Interviewer: The target is a UPF0149 family protein from an unclassified Mesorhizobium, possibly just one domain of it. Its sequence is: MSAIDDMALSDEALEAWMAIKPAPRPLVRTMSALDGFVTAAVTGPRFADPQDWMCPLMGLPRDALAKGSATDHAVFASVARIHNRINETLFDRPQDYAPRFATKPSGGIDPRPWCQGFHAAINLNIKNGNRYSTSTTPTTACCCRS

Our 65-residue minibinder starts as: MEAYRKLLKGYKDAKELIEALKELEKQVEDPDDKEVLEVMIQGVENFDPDRALVIAKKIAEQLGI

Modelled complex:
């Protein structure tokens, strides 16, 4: 059992924390949306450091990884555990990967929270600009005019 | 549904896959399915193609598309 597992919140406690956190609010407020966000963070263009994505994701100051409360560290441990599980599954056992969709009140699958979290991660990457491995050749982006 | 599954099986090039997904998106009428296809398009545009295809395939399986 790793130190992260000892520190991490249950899914229920983490979701409650996201739902009630005052401003600045987390970018996502449900476990489904968090799953979508972290999946995009695992598979998308690089973030340089955990504080570049984990802190804005949870609405915590950049120095909270070092100086945050015990609760802040438990929240970060929870997100790190989710990140590591998704990364291990996608990299080592992709057949076991499954998105964590929400359930509609009617009982069916609701993909929208997951997709919203996924988009939030893409938008954060765009805002961080210099974290992307970008093409330095202006003409590369226009090669698909057809 | 069947067209979507053929799409995922047939492409080796991220650029070709993106163009095919955009064409499929035009044919789909369900707003939830359109949002899922947009996630797949953005994923392939911004992600490693192999992992983006894994994610797209599993989304399609869960949604039955």
């Amino acid at each position: 059992m790793s130190a992260i597992d000892d520190m991490a919140l249950s899914d229920e406690a983490l979701e409650a924390w996201m739902a009630i956190k005052p401003a600045p609010r987390p970018l996502v407020r449900t476990m489904s949306a968090l799953d979508g966000f972290v999946t995009a963070a695992v598979t998308g263009p690089r973030f340089a450091d955990p504080q570049d994505w984990m802190c804005p994701l949870m609405g915590l100051p950049r120095d909270a990884l070092a100086k945050g409360s015990a609760t802040d560290h438990a929240v970060f441990a929870s997100v790190a555990r989710i990140h590591n599980r998704i990364n291990e599954t996608l990299f080592d056992r992709p057949q076991d990967y499954a998105p964590r969709f929400a359930t509609k009140p009617s009982g069916g699958i609701d993909p929208r929270p997951w997709c919203q979290g996924f988009h939030a991660a893409i938008n954060l990457n765009i805002k961080n600009g210099n974290r992307y491995s970008t093409s330095t050749t202006p003409t590369t982006a226009c090669c698909c005019r057809s | 549904m069947e067209a979507y599954r053929k799409l995922l099986k047939g492409y080796k090039d991220a650029k070709e896959l993106i163009e095919a997904l955009k064409e499929l998106e035009k044919q789909v009428e369900d707003p939830d399915d359109k949002e899922v296809l947009e996630v797949m398009i953005q994923g392939v545009e911004n992600f490693d193609p192999d992992r983006a295809l894994v994610i797209a395939k599993k989304i399609a399986e869960q949604l039955g598309i």

Where does it sit?

Designer: Its third and fourth helices cover a largely hydrophobic patch that includes the target's T43, L90, Y97, F101, W114 and F118. All structures and effects here are computed predictions about the interface, with nothing measured. Mutations are always in the binder, and each mutant is compared with the template, the best design so far.

Interviewer: Take K15F, V39A and L63H. K15 has no steady contact, V39 touches target W114, C115, F118 and H119, and L63 meets target F101, I109 and P111. Does predicted affinity go up or down?

Designer: Down, so we keep the starting design. No reliable pose emerges. Shrinking V39 and making L63 polar may both cost hydrophobic contact.

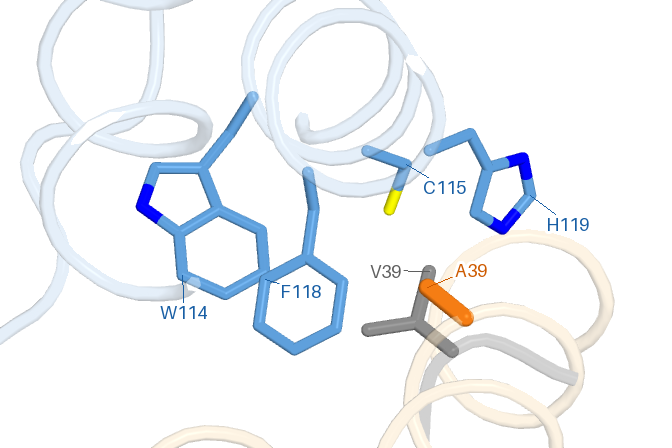
V39A by target W114, C115, F118 and H119, with the old side chain gray, the new orange and the target blue. Here and below, any dashes link polar atoms that lie close in one sampled model; the text follows the consensus of the predictions, so the two can differ.

Interviewer: Now K15R, E35R and Q62M. E35 forms a salt bridge with target R112, and Q62 hydrogen-bonds to the target's P99 backbone. Is the modelled binder stickier?

Designer: No, about equally sticky, and the template stays. The pose is uncertain, so I can't say how R35 copes with the like charge of target R112.

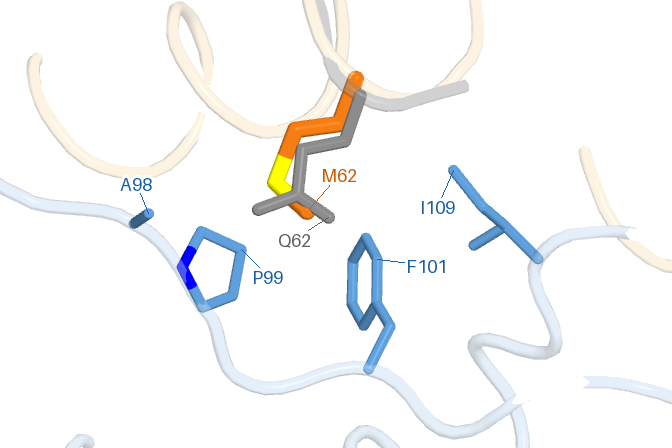
Q62M near target P99, F101 and I109.

Interviewer: Q42 hydrogen-bonds to target H119, and L63 lies against target F101, I109 and P111. Do Q42L and L63A make a weaker or stronger predicted partner?

Designer: Apparently neither, so neither is kept. L42 touches target I122 and T134, while A63 only grazes target F101. Either the lost contacts matter little or the changes offset each other.

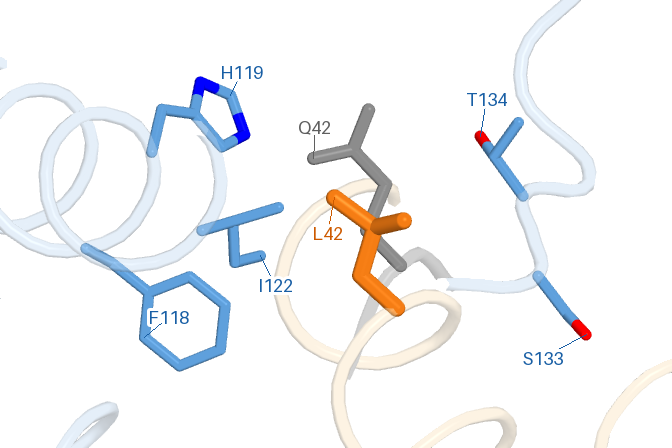
Q42L near target H119, I122 and T134.

Interviewer: Consider E35M, F47G and A56S. E35 pairs with target R112, loop residue F47 rests on target A40, T43, G44 and F118, and A56 has no steady contact. Frankly, is this bad news for binding?

Designer: No, good news: predicted binding rises greatly, and this becomes the template. M35 lies along target R112 and C115, S56 stays uninvolved, and G47 makes little contact. But binder D48 gains a backbone-to-backbone hydrogen bond with target T43, and binder I55 reaches target W114. Removing the ring may let the loop settle closer, though no mutation is isolated.

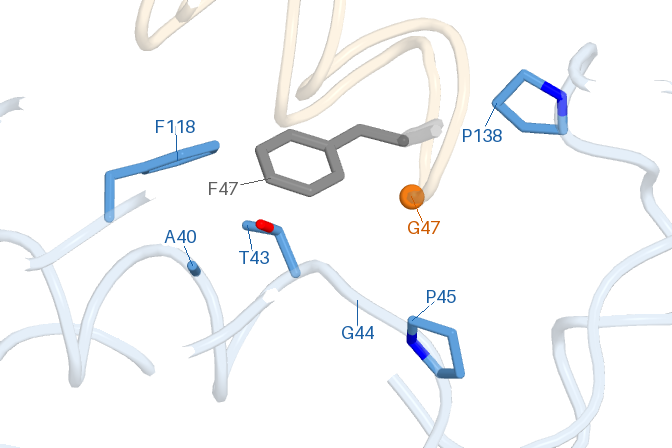
F47G beside target T43, G44 and F118.

Interviewer: E38 touches target H119, and I59 meets target F101 and W114. With E38R and I59E, does modelled binding match, exceed or fall short of the template's?

Designer: It falls short, and both are dropped. The pose changes, and neither new residue holds a contact. A carboxylate is probably unwelcome against those aromatic rings, since burying it means shedding water with no opposite charge to compensate.

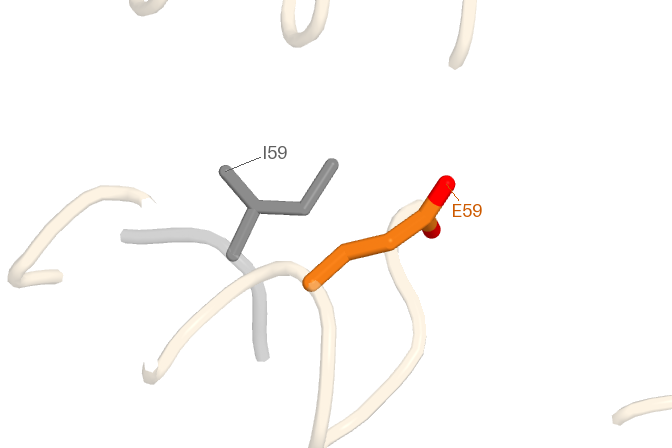
I59E, with the old binder laid onto the new pose and no target residue close enough to draw.

Interviewer: R51 touches target T43, L90 and F91, hydrogen-bonding to the L90 backbone. I55 contacts target T39, T43, L90, Y97 and W114. Which way do R51L and I55V push predicted affinity?

Designer: Up, and both enter the template. L51 keeps the same neighbours without the hydrogen bond, and V55 gives up only target T43. Leucine plausibly suits this greasy spot better than a charged side chain, though valine may contribute too.

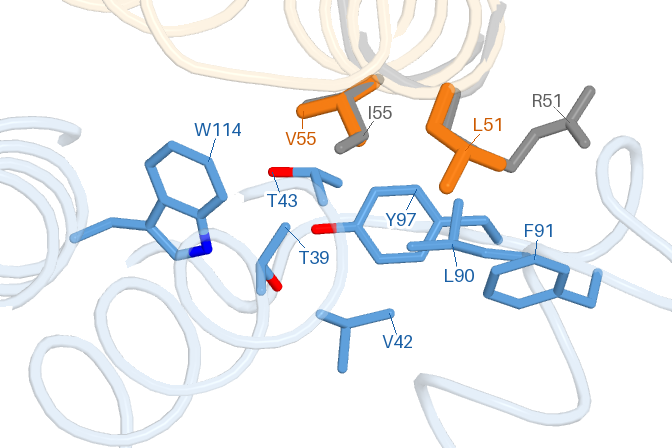
I55V and R51L among target T39, T43, L90, F91 and W114.

Interviewer: What about M35V, V39L and L51A? M35 touches target R112 and C115, V39 target W114, C115 and F118, and L51 target T43, L90 and F91. Stickier in the model?

Designer: No, much less sticky, so the template holds. Without a dependable pose, I can only suggest that the shorter side chains leave gaps or that L39 crowds its neighbours.

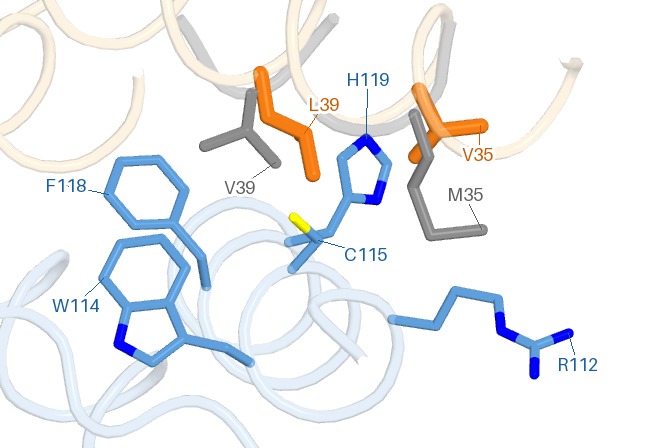
V39L and M35V near target R112, W114, C115 and F118.

Interviewer: Try Q42M, V54M and K58Y. Q42 hydrogen-bonds to target H119, V54 touches target L90 and P94, and K58 bonds to the target's Q95 backbone. A weaker or stronger partner?

Designer: Far weaker, the prediction says, and we discard it. M42 touches target H119 and I122, M54 keeps its neighbours, and Y58 bonds to the target's P94 backbone instead. Binder V39 and V55 lose target W114, and binder L51 loses target L90, so added bulk may prop the helices away.

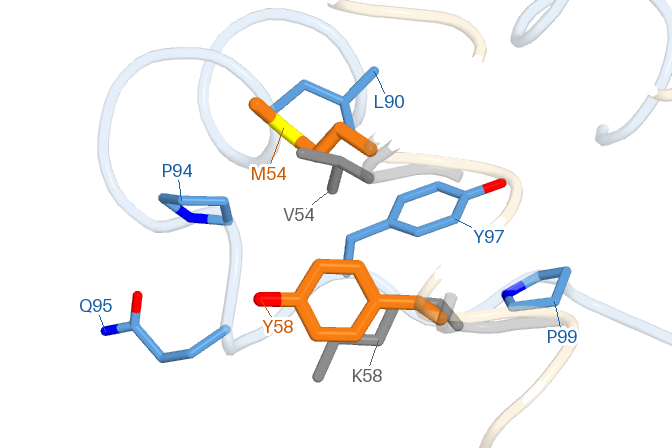
K58Y and V54M beside target L90, P94, Q95 and Y97.

Interviewer: N46 touches target I122, G47 skims target T43 and G44, and K58 meets target Q95 and Y97. Are N46F, G47L and K58L bad news?

Designer: Yes, predicted binding suffers badly, and none is kept. F46 adds target I126, L47 fills the old phenylalanine's spot, and L58 retains only target Y97. Binder V55 loses target W114. Perhaps filling position 47 hinders close seating elsewhere.

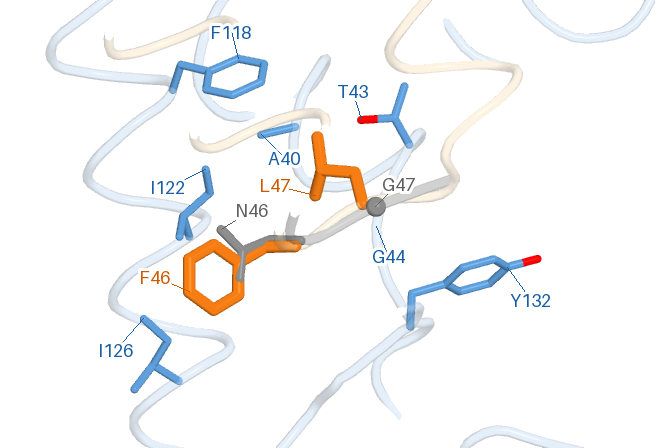
G47L and N46F near target T43, F118, I122 and I126.

Interviewer: Take G47M with I59V. G47 makes only glancing contact, while I59 lies on target F101 and W114. Does modelled binding match, exceed or fall short of the template's?

Designer: It falls short, so the template stands. M47 spreads over target A40, T43, G44, F118 and I122, and V59 adds target P99, but binder V39 loses target W114. I suspect bulk at 47 again, although this pair can't establish that.

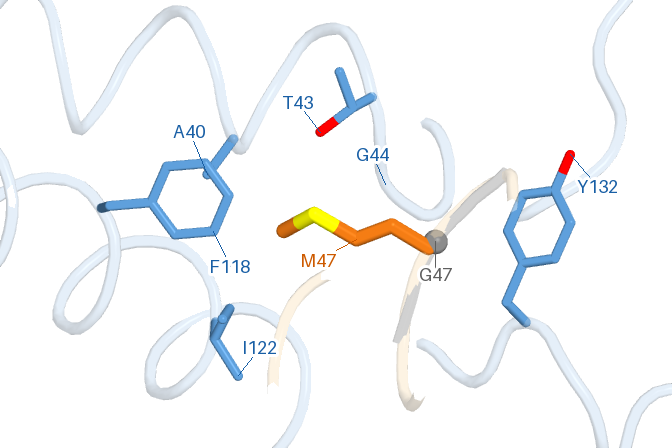
G47M near target T43, G44, F118 and I122.

Interviewer: Now L51N, V55A and Q62N. L51 covers target T43, L90 and F91, V55 target T39, L90, Y97 and W114, and Q62 target P99 and F101. Is predicted affinity up or down?

Designer: Sharply down, with no trustworthy pose, so we drop them. Making 51 polar while trimming 55 probably strips hydrophobic surface from the middle of the interface.

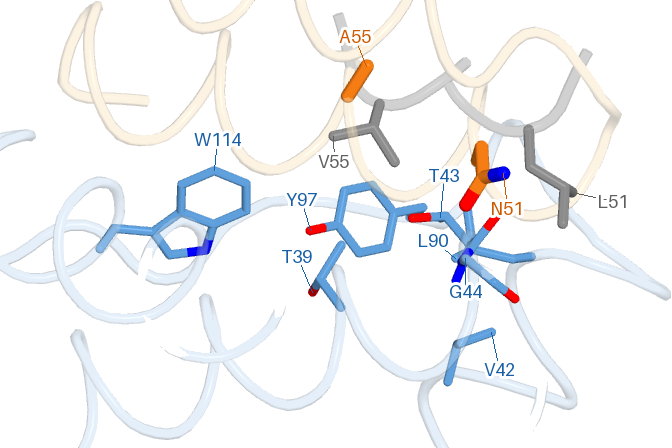
V55A and L51N, laid onto the earlier design's pose near target T43, L90, Y97 and W114.

Interviewer: D32 forms a salt bridge with target K104, L51 covers target T43, L90 and F91, and Q62 bonds to the target's P99 backbone. Do D32W, L51T and Q62I make the modelled binder stickier?

Designer: No, far less sticky, and the template is unchanged. W32 touches target R112 but has no salt bridge, T51 loses target T43, and I62 trades its hydrogen bond for contact with target I109. Binder K58 also releases target Q95. Any of these could contribute.

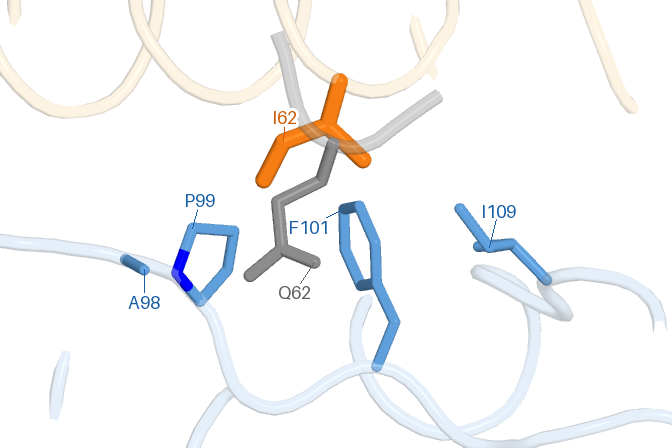
Q62I near target P99, F101 and I109.

Interviewer: A52 has no steady contact, and I59 meets target F101 and W114. Is the A52M, I59V mutant a weaker or stronger predicted partner?

Designer: Much stronger, it appears, and it becomes the template. M52 reaches target T43 and F118, and V59 adds target P99. Binder V39 loses target W114, but binder M40 now meets both W114 and F118. Since I59V also accompanied G47M, methionine filling unused space at 52 is the likelier cause, though it isn't tried alone.

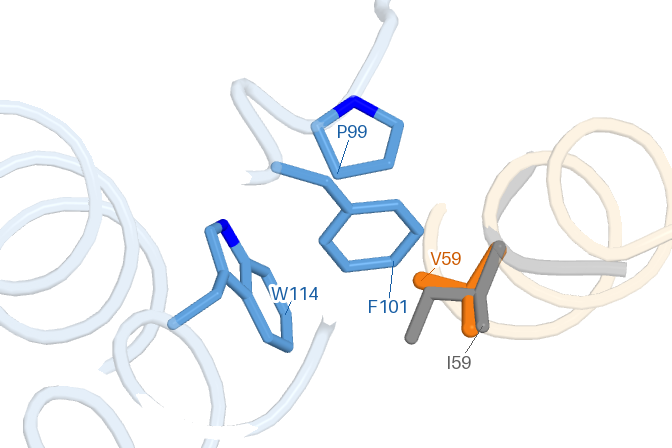
I59V beside target P99, F101 and W114.

Interviewer: Then A3Q and M52F. A3 makes no steady contact, and M52 touches target T43 and F118. Honestly, bad news?

Designer: Yes, predicted binding suffers heavily, so methionine stays. Q3 makes no lasting contact and F52 keeps the same partners, but binder M40 loses target F118 and binder V59 loses target W114. A rigid ring probably can't adapt to this space as a flexible chain does.

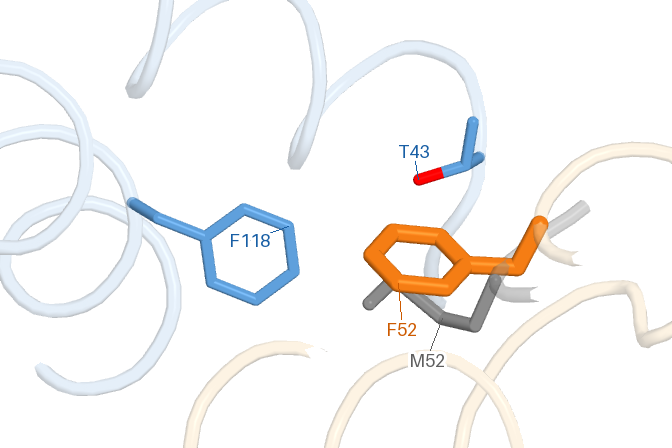
M52F against target T43 and F118.

Interviewer: V44 has no steady contact, N46 touches target I122, and Q62 bonds to the target's P99 backbone. Do V44A, N46I and Q62K retain, exceed or fall short of the template's modelled binding?

Designer: They retain it, and the template stays. A44 remains uninvolved, I46 adds target P45, and K62 lies on target P99 and F101 without the hydrogen bond. These look like tolerant edge positions.

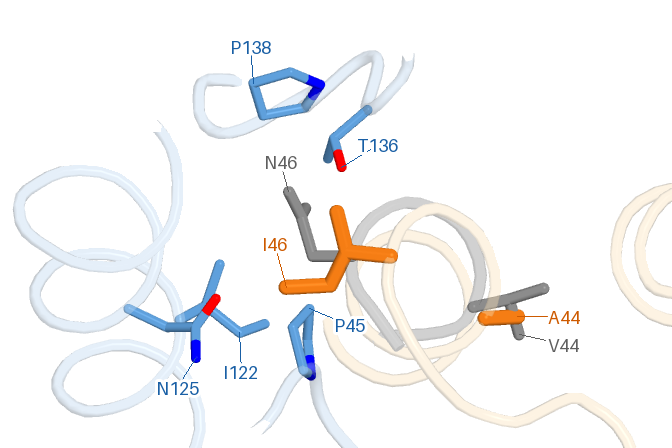
N46I and V44A near target P45 and I122.

Interviewer: V36 touches target P111 and C115. D48 hydrogen-bonds to target Y132 and, backbone to backbone, to target T43. Do V36W and D48W move predicted affinity up or down?

Designer: Far down, and both are discarded. The pose shifts, with W36 on target W114 and W48 on target T43 and F91. The hydrogen bonds at 48 vanish, and binder M40 loses target W114 and F118. The large rings seem to displace the snug fit.

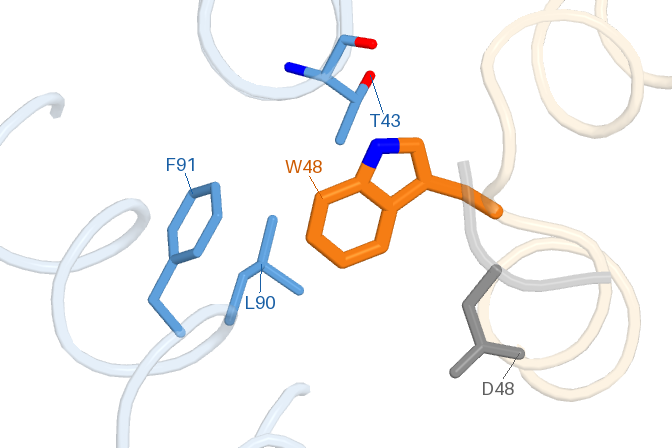
D48W near target T43, L90 and F91, with the old binder laid onto the new pose.

Interviewer: How about G10N with D48N? G10 is a loop residue without steady target contact, and D48 bonds to target T43 and Y132. Is the modelled binder stickier?

Designer: No, much less sticky, and we keep the template. No pose is reliable, so contacts can't explain it. The carboxylate at 48 may matter, or losing glycine may strain the binder's fold.

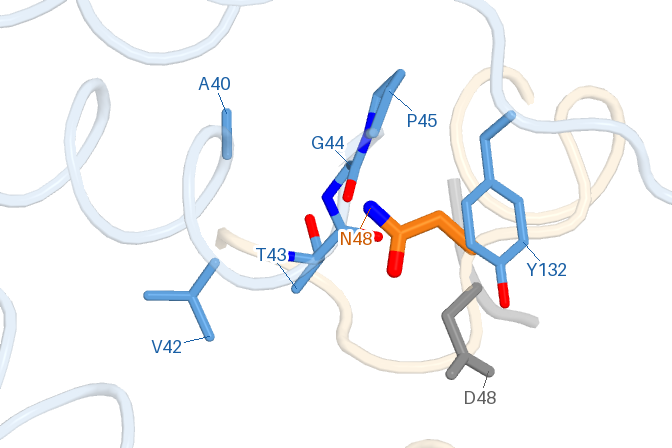
D48N, laid onto the earlier design's pose near target T43 and Y132.

Interviewer: Take N46I with Q62A. N46 touches target I122, and Q62 meets target P99 and F101. A weaker or stronger predicted partner?

Designer: Apparently neither, so nothing changes. I46 again adds target P45, and even A62 touches target P99 and F101. Glutamine's hydrogen bond seems dispensable.

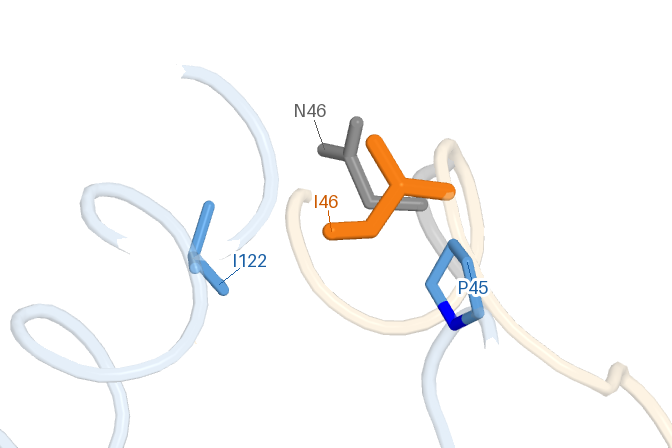
N46I beside target P45 and I122.

Interviewer: K58 and Q62 hydrogen-bond to the target backbone at Q95 and P99, respectively. Are K58A and Q62K bad news?

Designer: No, predicted binding is about the same, and the template stays. A58 keeps only target Y97, while K62 rests on target P99 and F101. Both hydrogen bonds go, perhaps cheaply because water can replace them.

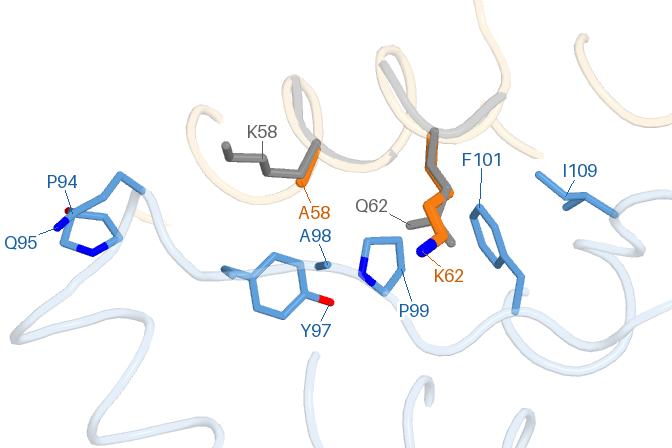
Q62K and K58A near target Q95, Y97, P99 and F101.

Interviewer: Which design is best overall?

Designer: The one carrying E35M, F47G, R51L, A52M, I55V, A56S and I59V. Its modelled interface is confident, and it is predicted to bind far better than the start: MEAYRKLLKGYKDAKELIEALKELEKQVEDPDDKMVLEVMIQGVENGDPDLMLVVSKKVAEQLGI

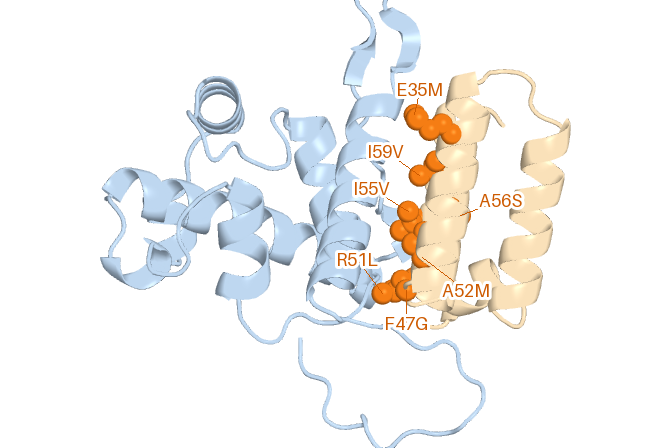
The final complex, with the target pale blue, the binder pale orange and side chains that differ from the start as orange spheres.

Interviewer: What does this target want from a binder?

Designer: The predictions favor well-fitted aliphatic side chains, though the grouped mutations leave individual credit uncertain. On the binder's fourth helix, that means leucine at 51 against target L90 and F91, flexible methionine at 52 against target T43 and F118, and valines at 55 and 59 around target Y97, F101 and W114. On its third helix, M35, V36, V39 and M40 cover the target's stretch from P111 to F118.

They also favor glycine at binder 47 and aspartate at 48, which hydrogen-bonds to target T43 and Y132. Binder positions 46, 58 and 62 tolerate some change. What they suggest avoiding is bulk at 47, large rings at 36, 48 or 52, small or polar residues at 51, and charge at 59.